The target was a nucleotidyltransferase domain-containing protein from Desulfobotulus, possibly a single domain of it. Its site spanned helices, strands and loops, mixing nonpolar patches with charged side chains and exposed backbone. Every structure and every outcome described here was computed, not measured.

Target sequence: MEGDRAFGLPDGVLAKIIEAVFACEGVRELLLFGSRAKGNFRTGSDIDLALVGEGLTLKDLNRIRVRLDDLCLPYTIDLVDYGNIQDLRVKAHIDRKGIVLASRNEKKAVPFCQ

Starting antibody Fv: VH: EVKLLESGGGLVKPGGSLKLSCTASGISVNTLLMSWVRQIPEKRLEWVASIESVGNTFYPDSVAGRFTISRDNVRNILYLQMSSLRSEDTALYYCARTNSFNYWGQGTLVTVSS VL: DIVMTQAAFSNPVTLGTSASISCRSTKSVLDGEGNTVLYWYLQKPGQSPQLLIYQLSFRASGVPNRFSSSGSGTDFTLRISRVEAEDVGVYYCAQNLDDTYTFGGGTKLEIK

Predicted structure:
């Protein structure tokens, strides 16, 4: 398909991840960063994901992690809340090079996952 | 929904100063990259300032030393302080989240004229 | 500074056909990690700019797949298949190497 990159992942893997993440209404954007975003990944590289949204809580992150784990994918998925990133070099990398995998339509705001 | 609203534009004499504001809702000005981009009517776009989440700021040579980007994270406002204004600074000034995002205000007009 | 050059006008295009818009940079916009930091924007009449393509090949959210971008080194092309009336406007390329941005002068897409 023209213009769509898979970041070294099999067909449908990204779609499953996006669906699991956006089940949480508080997520506005899902960003890819790290080696897969840079293009220097290996087959076994982690999938580094950052959530951007208002009012994301630890409960929200944990529910998303459970949904991702339930996908039974053969990948390590590192999920972070952008607002809680402590490493300033990681934040700067995401600011400059983060790839938006998906964004939510702005129809309504729900502060918690259901 | 994400909204960016610029204000503070107006008529100013050469050598004068002006401070632009961008009030954000739906996103935080202290997350990810925020930018000011200007456009001379019916002409090209020109980037004039960016600020990273970690506080680093960037400017082109055309405005370096005259313009300062800053933010108030509590009020969620992005600022552009302009000084030593010249006629070539006359433009519509947009507040934006750039790079991989598509969040733009409608712009505020600055006119520098005797 | 990296200068981005575009022709001011495209050849007029018939609705439903393809259009191509070219952009050239004065030096490579490939960063040290192998990413091409090239962007395409559309500004429709009376509107703010909108992002179409970032990092050469990623479509921004909500941008239809009839927009695509290609290129290497210093030569870049935006391709619009099945041009629609809503595609009218000015197309800008831009680069963001070394945390600085420069924009091309813009190319106006005209419909026959």
């Amino acid at each position: 398909m023209e213009g769509d990159r898979a970041f070294g992942l099999p067909d449908g893997v990204l779609a499953k991840i996006i669906e699991a993440v956006f089940a949480c209404e508080g997520v506005r954007e899902l960003l890819l960063f790290g080696s897969r975003a840079k293009g220097n990944f290996r087959t076994g590289s982690d999938i580094d994901l950052a959530l951007v949204g208002e009012g994301l809580t630890l409960k929200d992150l944990n529910r998303i992690r459970v949904r991702l784990d339930d996908l039974c994918l053969p990948y390590t998925i590192d999920l972070v809340d952008y607002g809680n990133i402590q490493d300033l070099r990681v934040k700067a990398h995401i600011d400059r090079k983060g790839i938006v995998l998906a964004s939510r339509n702005e129809k309504k705001a729900v502060p918690f996952c259901q | 929904e994400v909204k960016l609203l610029e204000s503070g534009g107006g008529l100013v004499k050469p050598g004068g100063s002006l401070k632009l504001s961008c009030t954000a809702s739906g996103i935080s000005v202290n997350t990810l990259l925020m930018s000011w981009v200007r456009q001379i009517p019916e002409k090209r776009l020109e980037w004039v300032a960016s600020i990273e989440s970690v506080g680093n700021t960037f400017y082109p040579d055309s405005v370096a030393g005259r313009f300062t980007i800053s933010r108030d994270n509590v009020r969620n406002i992005l600022y552009l302080q302009m000084s030593s204004l010249r006629s070539e600074d006359t433009a519509l000034y947009y507040c934006a989240r750039t790079n991989s995002f598509n969040y733009w205000g409608q712009g505020t007009l600055v006119t520098v004229s005797s | 500074d990296i200068v981005m050059t575009q022709a001011a006008f495209s050849n007029p295009v018939t609705l439903g056909t393809s259009a191509s818009i070219s952009c050239r940079s004065t030096k490579s916009v490939l960063d040290g990690e192998g990413n091409t930091v090239l962007y395409w924007y559309l500004q429709k009449p009376g509107q703010s700019p909108q992002l179409l393509i970032y990092q050469l090949s990623f479509r921004a959210s909500g941008v239809p797949n009839r927009f695509s971008s290609s290129g290497s080194g210093t030569d870049f092309t935006l391709r619009i298949s099945r041009v629609e009336a809503e595609d009218v406007g000015v197309y800008y390329c831009a680069q963001n190497l070394d945390d600085t941005y420069t924009f091309g002068g813009g190319t106006k897409l005209e419909i026959k």

Heavy- and light-chain residues carry the prefixes H: and L:, numbered sequentially along each chain; target residues have no prefix. Initially, the heavy chain met Tyr82, Asp95 and Arg96, while the light chain reached Lys38, Lys97 and Ile99. Each design was made from, and compared with, the baseline, the best design so far.

The variant H:V54W lost predicted affinity. In CDR-H2, valine had rested against Leu88 and Lys91, whereas tryptophan retained only Leu88. The large indole probably fitted this helical surface less well than a compact aliphatic group.

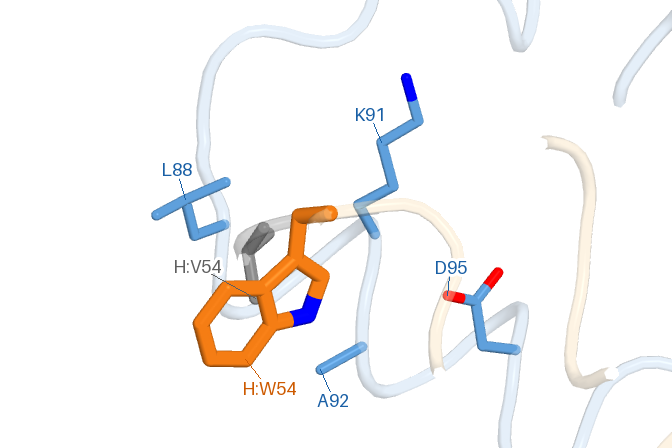
H:V54W near Leu88 and Lys91, with the old side chain gray, the new one orange and target residues blue. In every panel, a dashed line is a polar contact in that particular model; a bond that most other predictions lack is treated as absent in the text.

Computationally, the design carrying L:F58N bound less well than the baseline. The CDR-L2 phenylalanine had lain against Arg5, Phe7 and Ile99; asparagine only grazed the area. New contacts with Lys38 and Arg96 appeared elsewhere, but bonds to Val100 and Asp4 vanished. A small amide apparently could not replace the ring's nonpolar surface.

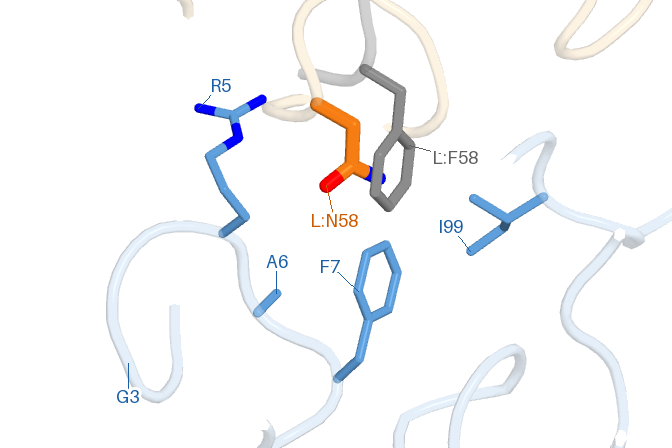
L:F58N near Arg5, Phe7 and Ile99.

Predicted affinity decreased following H:G26K. Glycine in CDR-H1 had scarcely met Arg28, to which the new residue made a backbone hydrogen bond. However, CDR-H3 lost hydrogen bonds to Asp95 and Gly98 and its packing against Glu29, which may have outweighed that gain.

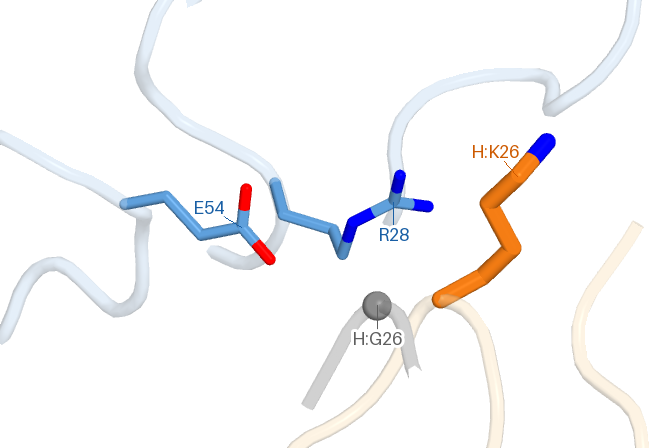
H:G26K beside Arg28 and Glu54.

With H:N99K, modelled binding moved sharply downward. This CDR-H3 asparagine had hydrogen-bonded to the backbone of Asp95 and Arg96, and with lysine the complex could not be placed reliably. A long cation was presumably a poor substitute for a short amide so near Arg96 and Lys97.

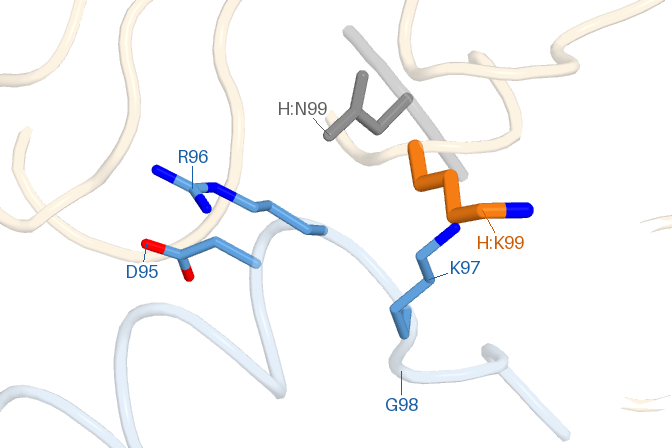
H:N99K beside Asp95, Arg96, Lys97 and Gly98.

H:L32I gave a far worse predicted binder. The CDR-H1 leucine had engaged Tyr82 through both packing and a backbone hydrogen bond; isoleucine yielded no dependable binding geometry. Since the two are isomers, side-chain shape seemed to matter as well as hydrophobicity.

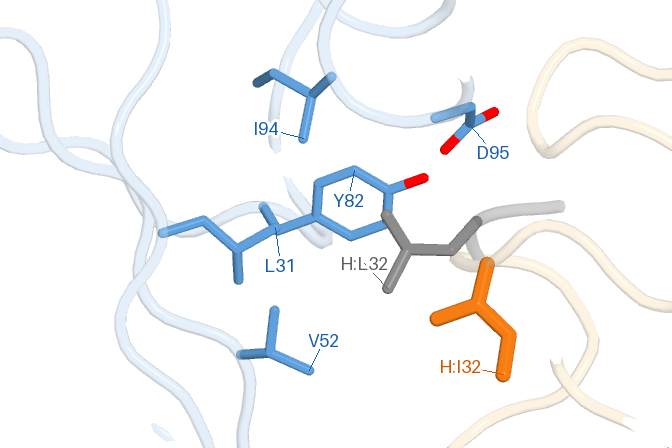
H:L32I near the target's Leu31, Val52 and Tyr82.

The variant L:D31E gained greatly in predicted affinity and became the baseline. In CDR-L1, glutamate preserved aspartate's salt bridge with Lys97 and also packed against that lysine. The pose shifted: H:Glu52 settled against Asp95 and Arg96, and L:Glu33 exchanged its Lys38 salt bridge for a backbone hydrogen bond with Gly39, although H:Ser100 released Gly98. The extra methylene plausibly allowed a better seating without sacrificing the Lys97 pairing.

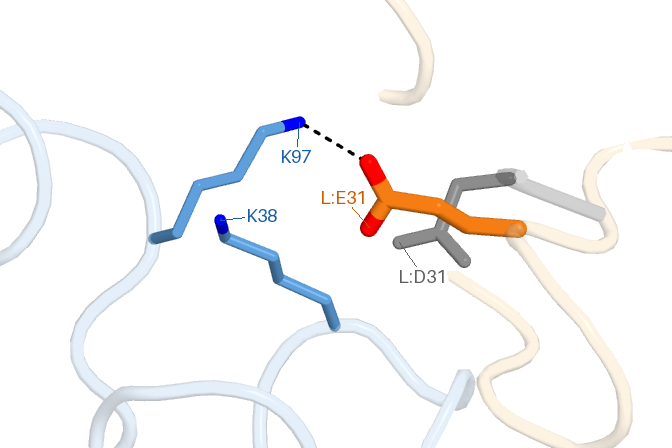
L:D31E near Lys38 and Lys97, with the old binder laid onto the new pose.

In the models, the design carrying L:Y54N bound better than the baseline and replaced it. The framework tyrosine had covered Ile99 and hydrogen-bonded to the Val100 backbone, while asparagine only brushed both. The pose moved again, bringing H:Thr98 and H:Asn102 onto Val100 and L:Gln55 onto Phe7, as H:Val54 left Lys91. Removing the ring may have let neighboring loops approach more closely.

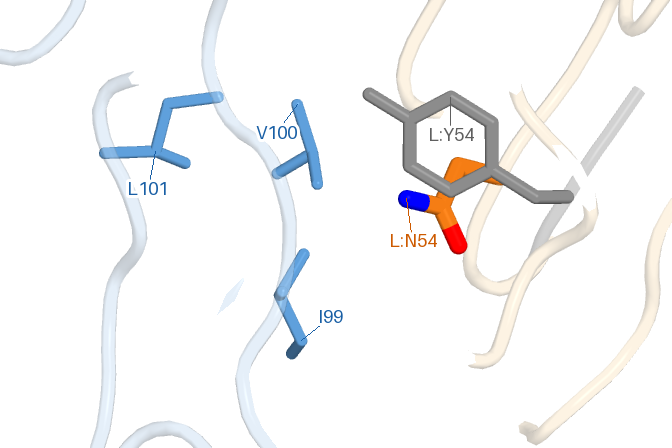
L:Y54N beside Ile99, Val100 and Leu101.

Expected affinity fell following L:N35D. The CDR-L1 asparagine had hydrogen-bonded to the backbone of Arg36 and Ala37 and lain against Gly39. Aspartate kept only a glancing contact with Gly39, and CDR-L2 lost some packing. Unlike an amide, a carboxylate cannot donate hydrogen bonds to backbone carbonyls, a likely cause.

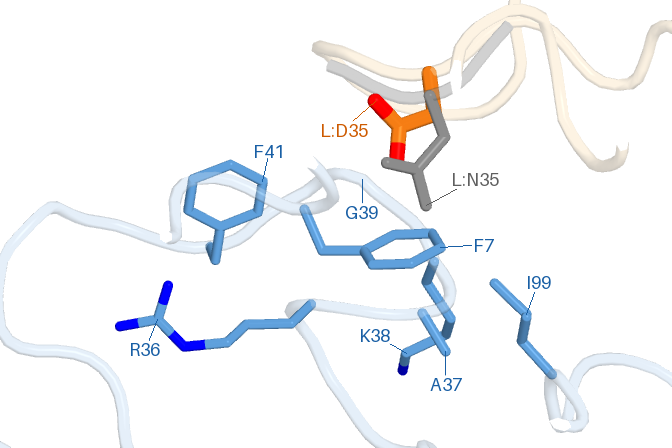
L:N35D near Arg36, Ala37 and Gly39.

For H:L32N, the direction of computed binding was steeply downward. Leucine by then nestled among the target's Leu31, Val52 and Tyr82; asparagine made only fleeting contacts. The pose shifted, and H:Thr31 and H:Ser53 both lost Tyr82. Together with the isoleucine result, this suggested a pocket requiring both the shape and the nonpolar character of leucine.

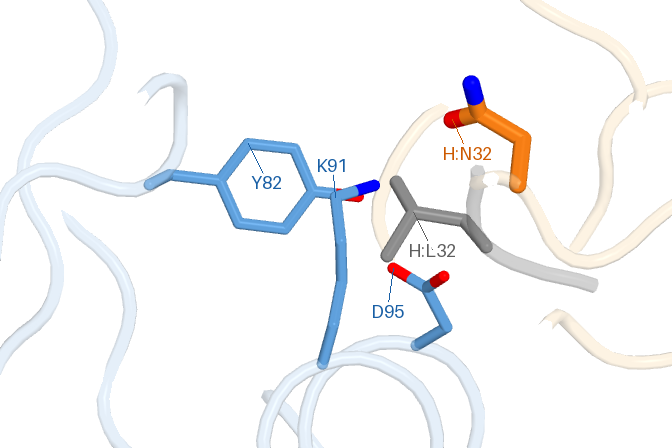
H:L32N near Tyr82, Lys91 and Asp95, with the old binder laid onto the new pose.

L:E33G brought no appreciable change in predicted binding, and the baseline stood. Glutamate's only steady contact in this pose had been its backbone hydrogen bond with Gly39. Glycine merely skimmed that loop, so the position appeared to contribute little.

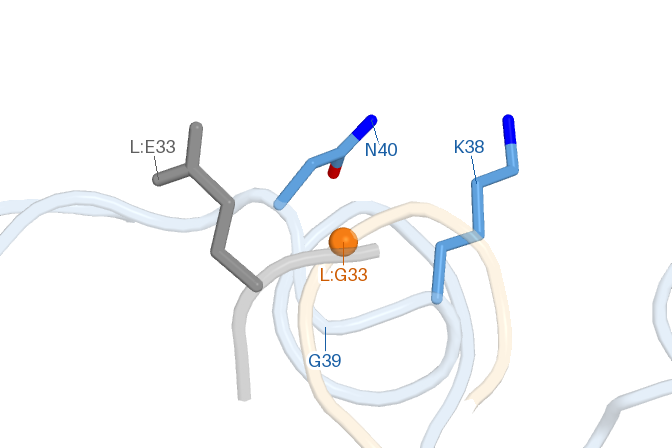
L:E33G beside Lys38, Gly39 and Asn40.

The variant H:L33V suffered a large loss of predicted affinity. The CDR-H1 leucine had hardly reached Asp95, whereas valine pressed against it. Meanwhile, packing against Val52, Val100 and Arg96 was lost elsewhere, and H:Glu52 lay near the like-charged Asp95. Leucine may have supported the surrounding loops rather than gripping the target itself.

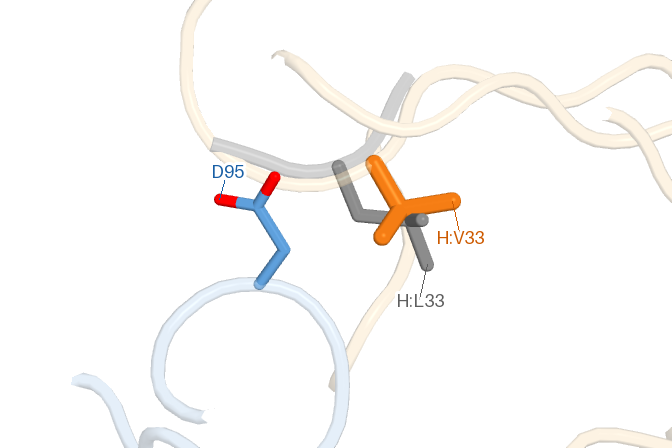
H:L33V beside Asp95.

Computationally, the design carrying H:F58L bound comparably to the baseline, which was retained. This CDR-H2 phenylalanine had only grazed Arg96, and leucine made no lasting contact, consistent with a peripheral position.

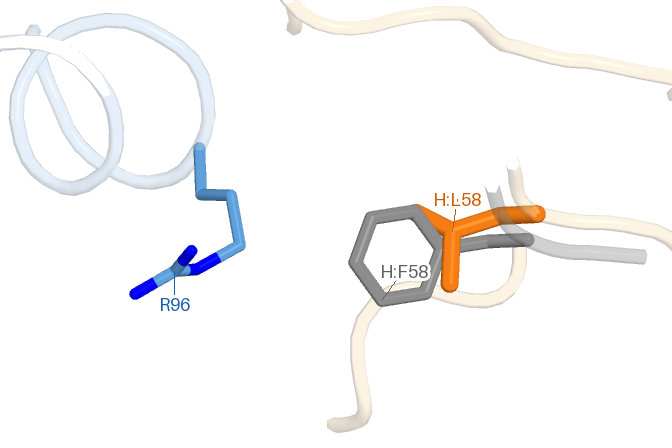
H:F58L near Arg96.

Modelled affinity dropped markedly following H:T31L. Both threonine and leucine lay against Tyr82 from CDR-H1. H:Asn102 lost Val100 and H:Glu52 sat close to Asp95, but these modest changes did not readily explain so large an effect.

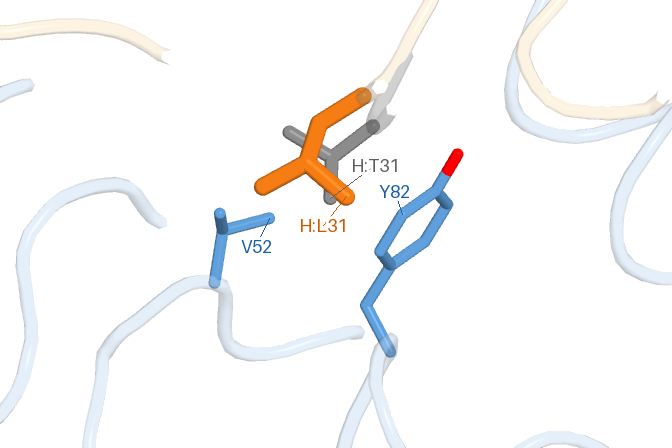
H:T31L near Val52 and Tyr82.

With L:G34L, predicted binding moved upward, and this design became the baseline. Leucine maintained glycine's backbone hydrogen bond with Gly39 and added packing against Gly39 and Phe41. CDR-L1 thus seemed to profit from covering nonpolar surface that glycine had left unused.

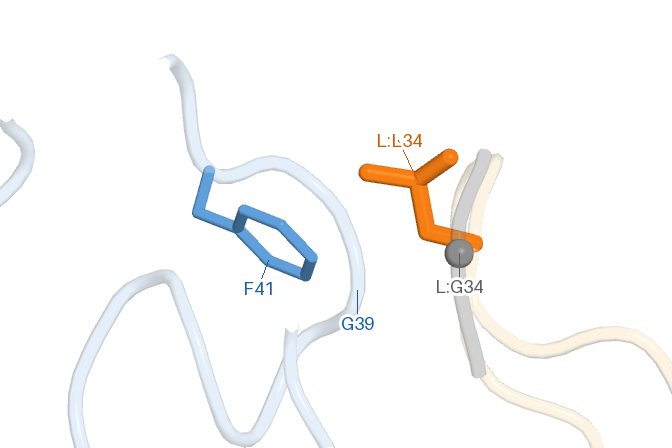
L:G34L beside Gly39 and Phe41.

H:V54N made a much poorer binder in the predictions. Valine's contact with Leu88 disappeared, asparagine only brushed Ala92 and Asp95, and H:Asn102 lost Val100. With both a polar amide and a bulky aromatic disfavored, the position appeared to suit a small hydrophobic group.

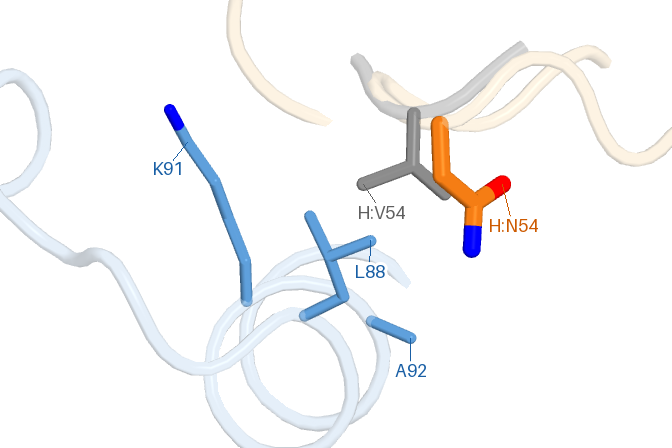
H:V54N near Leu88, Lys91 and Ala92.

The variant L:E33S matched the baseline in predicted affinity and was not adopted. In this baseline, glutamate also formed a salt bridge with Arg42. Serine gave that up, but kept the backbone bond with Gly39 and added a side-chain hydrogen bond to the same residue.

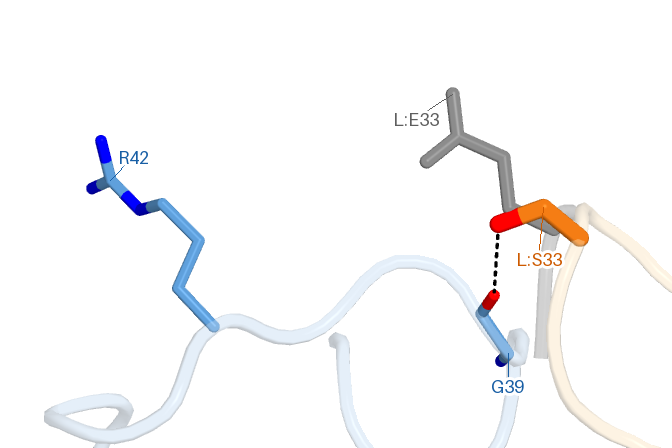
L:E33S near Gly39 and Arg42.

In the calculations, the design carrying L:E33Q bound about as well as the baseline, which again stayed. Glutamine preserved the Gly39 backbone bond without the Arg42 salt bridge, and H:Ile27 lost Arg28. Like the glycine and serine variants, it suggested that charge was dispensable here.

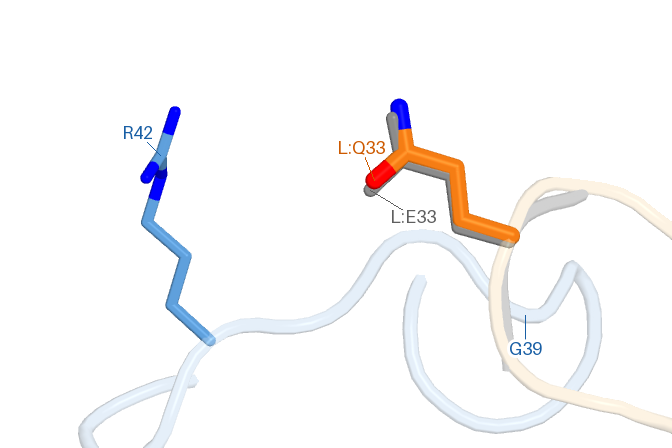
L:E33Q near Gly39 and Arg42.

Predicted affinity was maintained following H:E52D, leaving the baseline unchanged. In CDR-H2, aspartate retained glutamate's salt bridge with Arg96 and its contact with Asp95, although it no longer packed against Arg96 and placed its charge near Asp95. Either acid apparently sufficed to pair with the arginine.

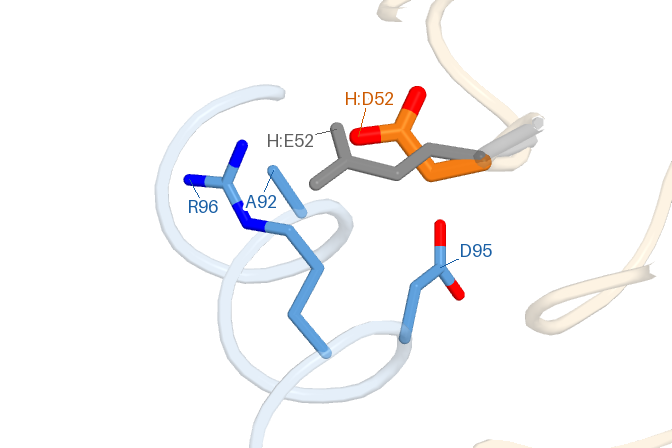
H:E52D near Ala92, Asp95 and Arg96.

The best design overall was L:D31E/L:G34L/L:Y54N, predicted to bind far better than the starting antibody, with a confidently modelled interface.

Final sequence: VH: EVKLLESGGGLVKPGGSLKLSCTASGISVNTLLMSWVRQIPEKRLEWVASIESVGNTFYPDSVAGRFTISRDNVRNILYLQMSSLRSEDTALYYCARTNSFNYWGQGTLVTVSS VL: DIVMTQAAFSNPVTLGTSASISCRSTKSVLEGELNTVLYWYLQKPGQSPQLLINQLSFRASGVPNRFSSSGSGTDFTLRISRVEAEDVGVYYCAQNLDDTYTFGGGTKLEIK

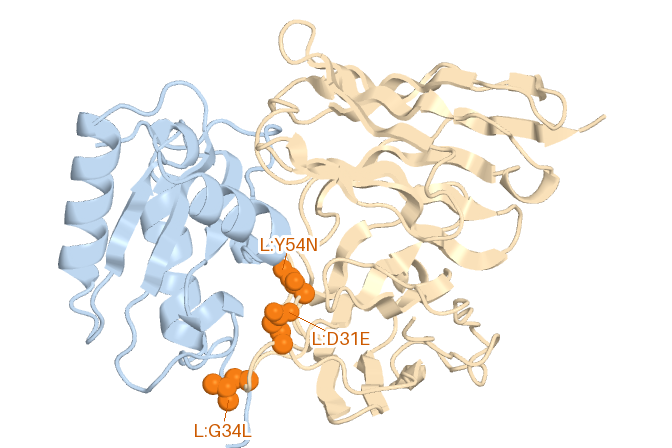
The final complex, with the target pale blue, the binder pale orange and side chains that differ from the start as orange spheres.

The predictions favored a heavy chain anchored by H:Leu32 against the target's Leu31, Val52 and Tyr82, flanked by H:Thr31 and H:Leu33. They also favored a compact hydrophobic H:Val54 against Leu88, and the amide of H:Asn99 on the backbone around Asp95 and Arg96. Acids complemented the basic part of the site: either one at H:52 for Arg96, and preferably glutamate at L:31 for Lys97. The light chain did best with leucine at L:34 against Phe41, a hydrogen-bond donor at L:35, asparagine rather than tyrosine at L:54, and phenylalanine at L:58 against Phe7. L:33 and H:58 tolerated the substitutions tried.

The models argued against polar replacements at hydrophobic contacts, excess bulk at H:31 or H:54, lysine at H:26 or H:99, and aspartate at L:35. Even conservative swaps to β-branched residues at H:32 and H:33 were predicted to be very costly.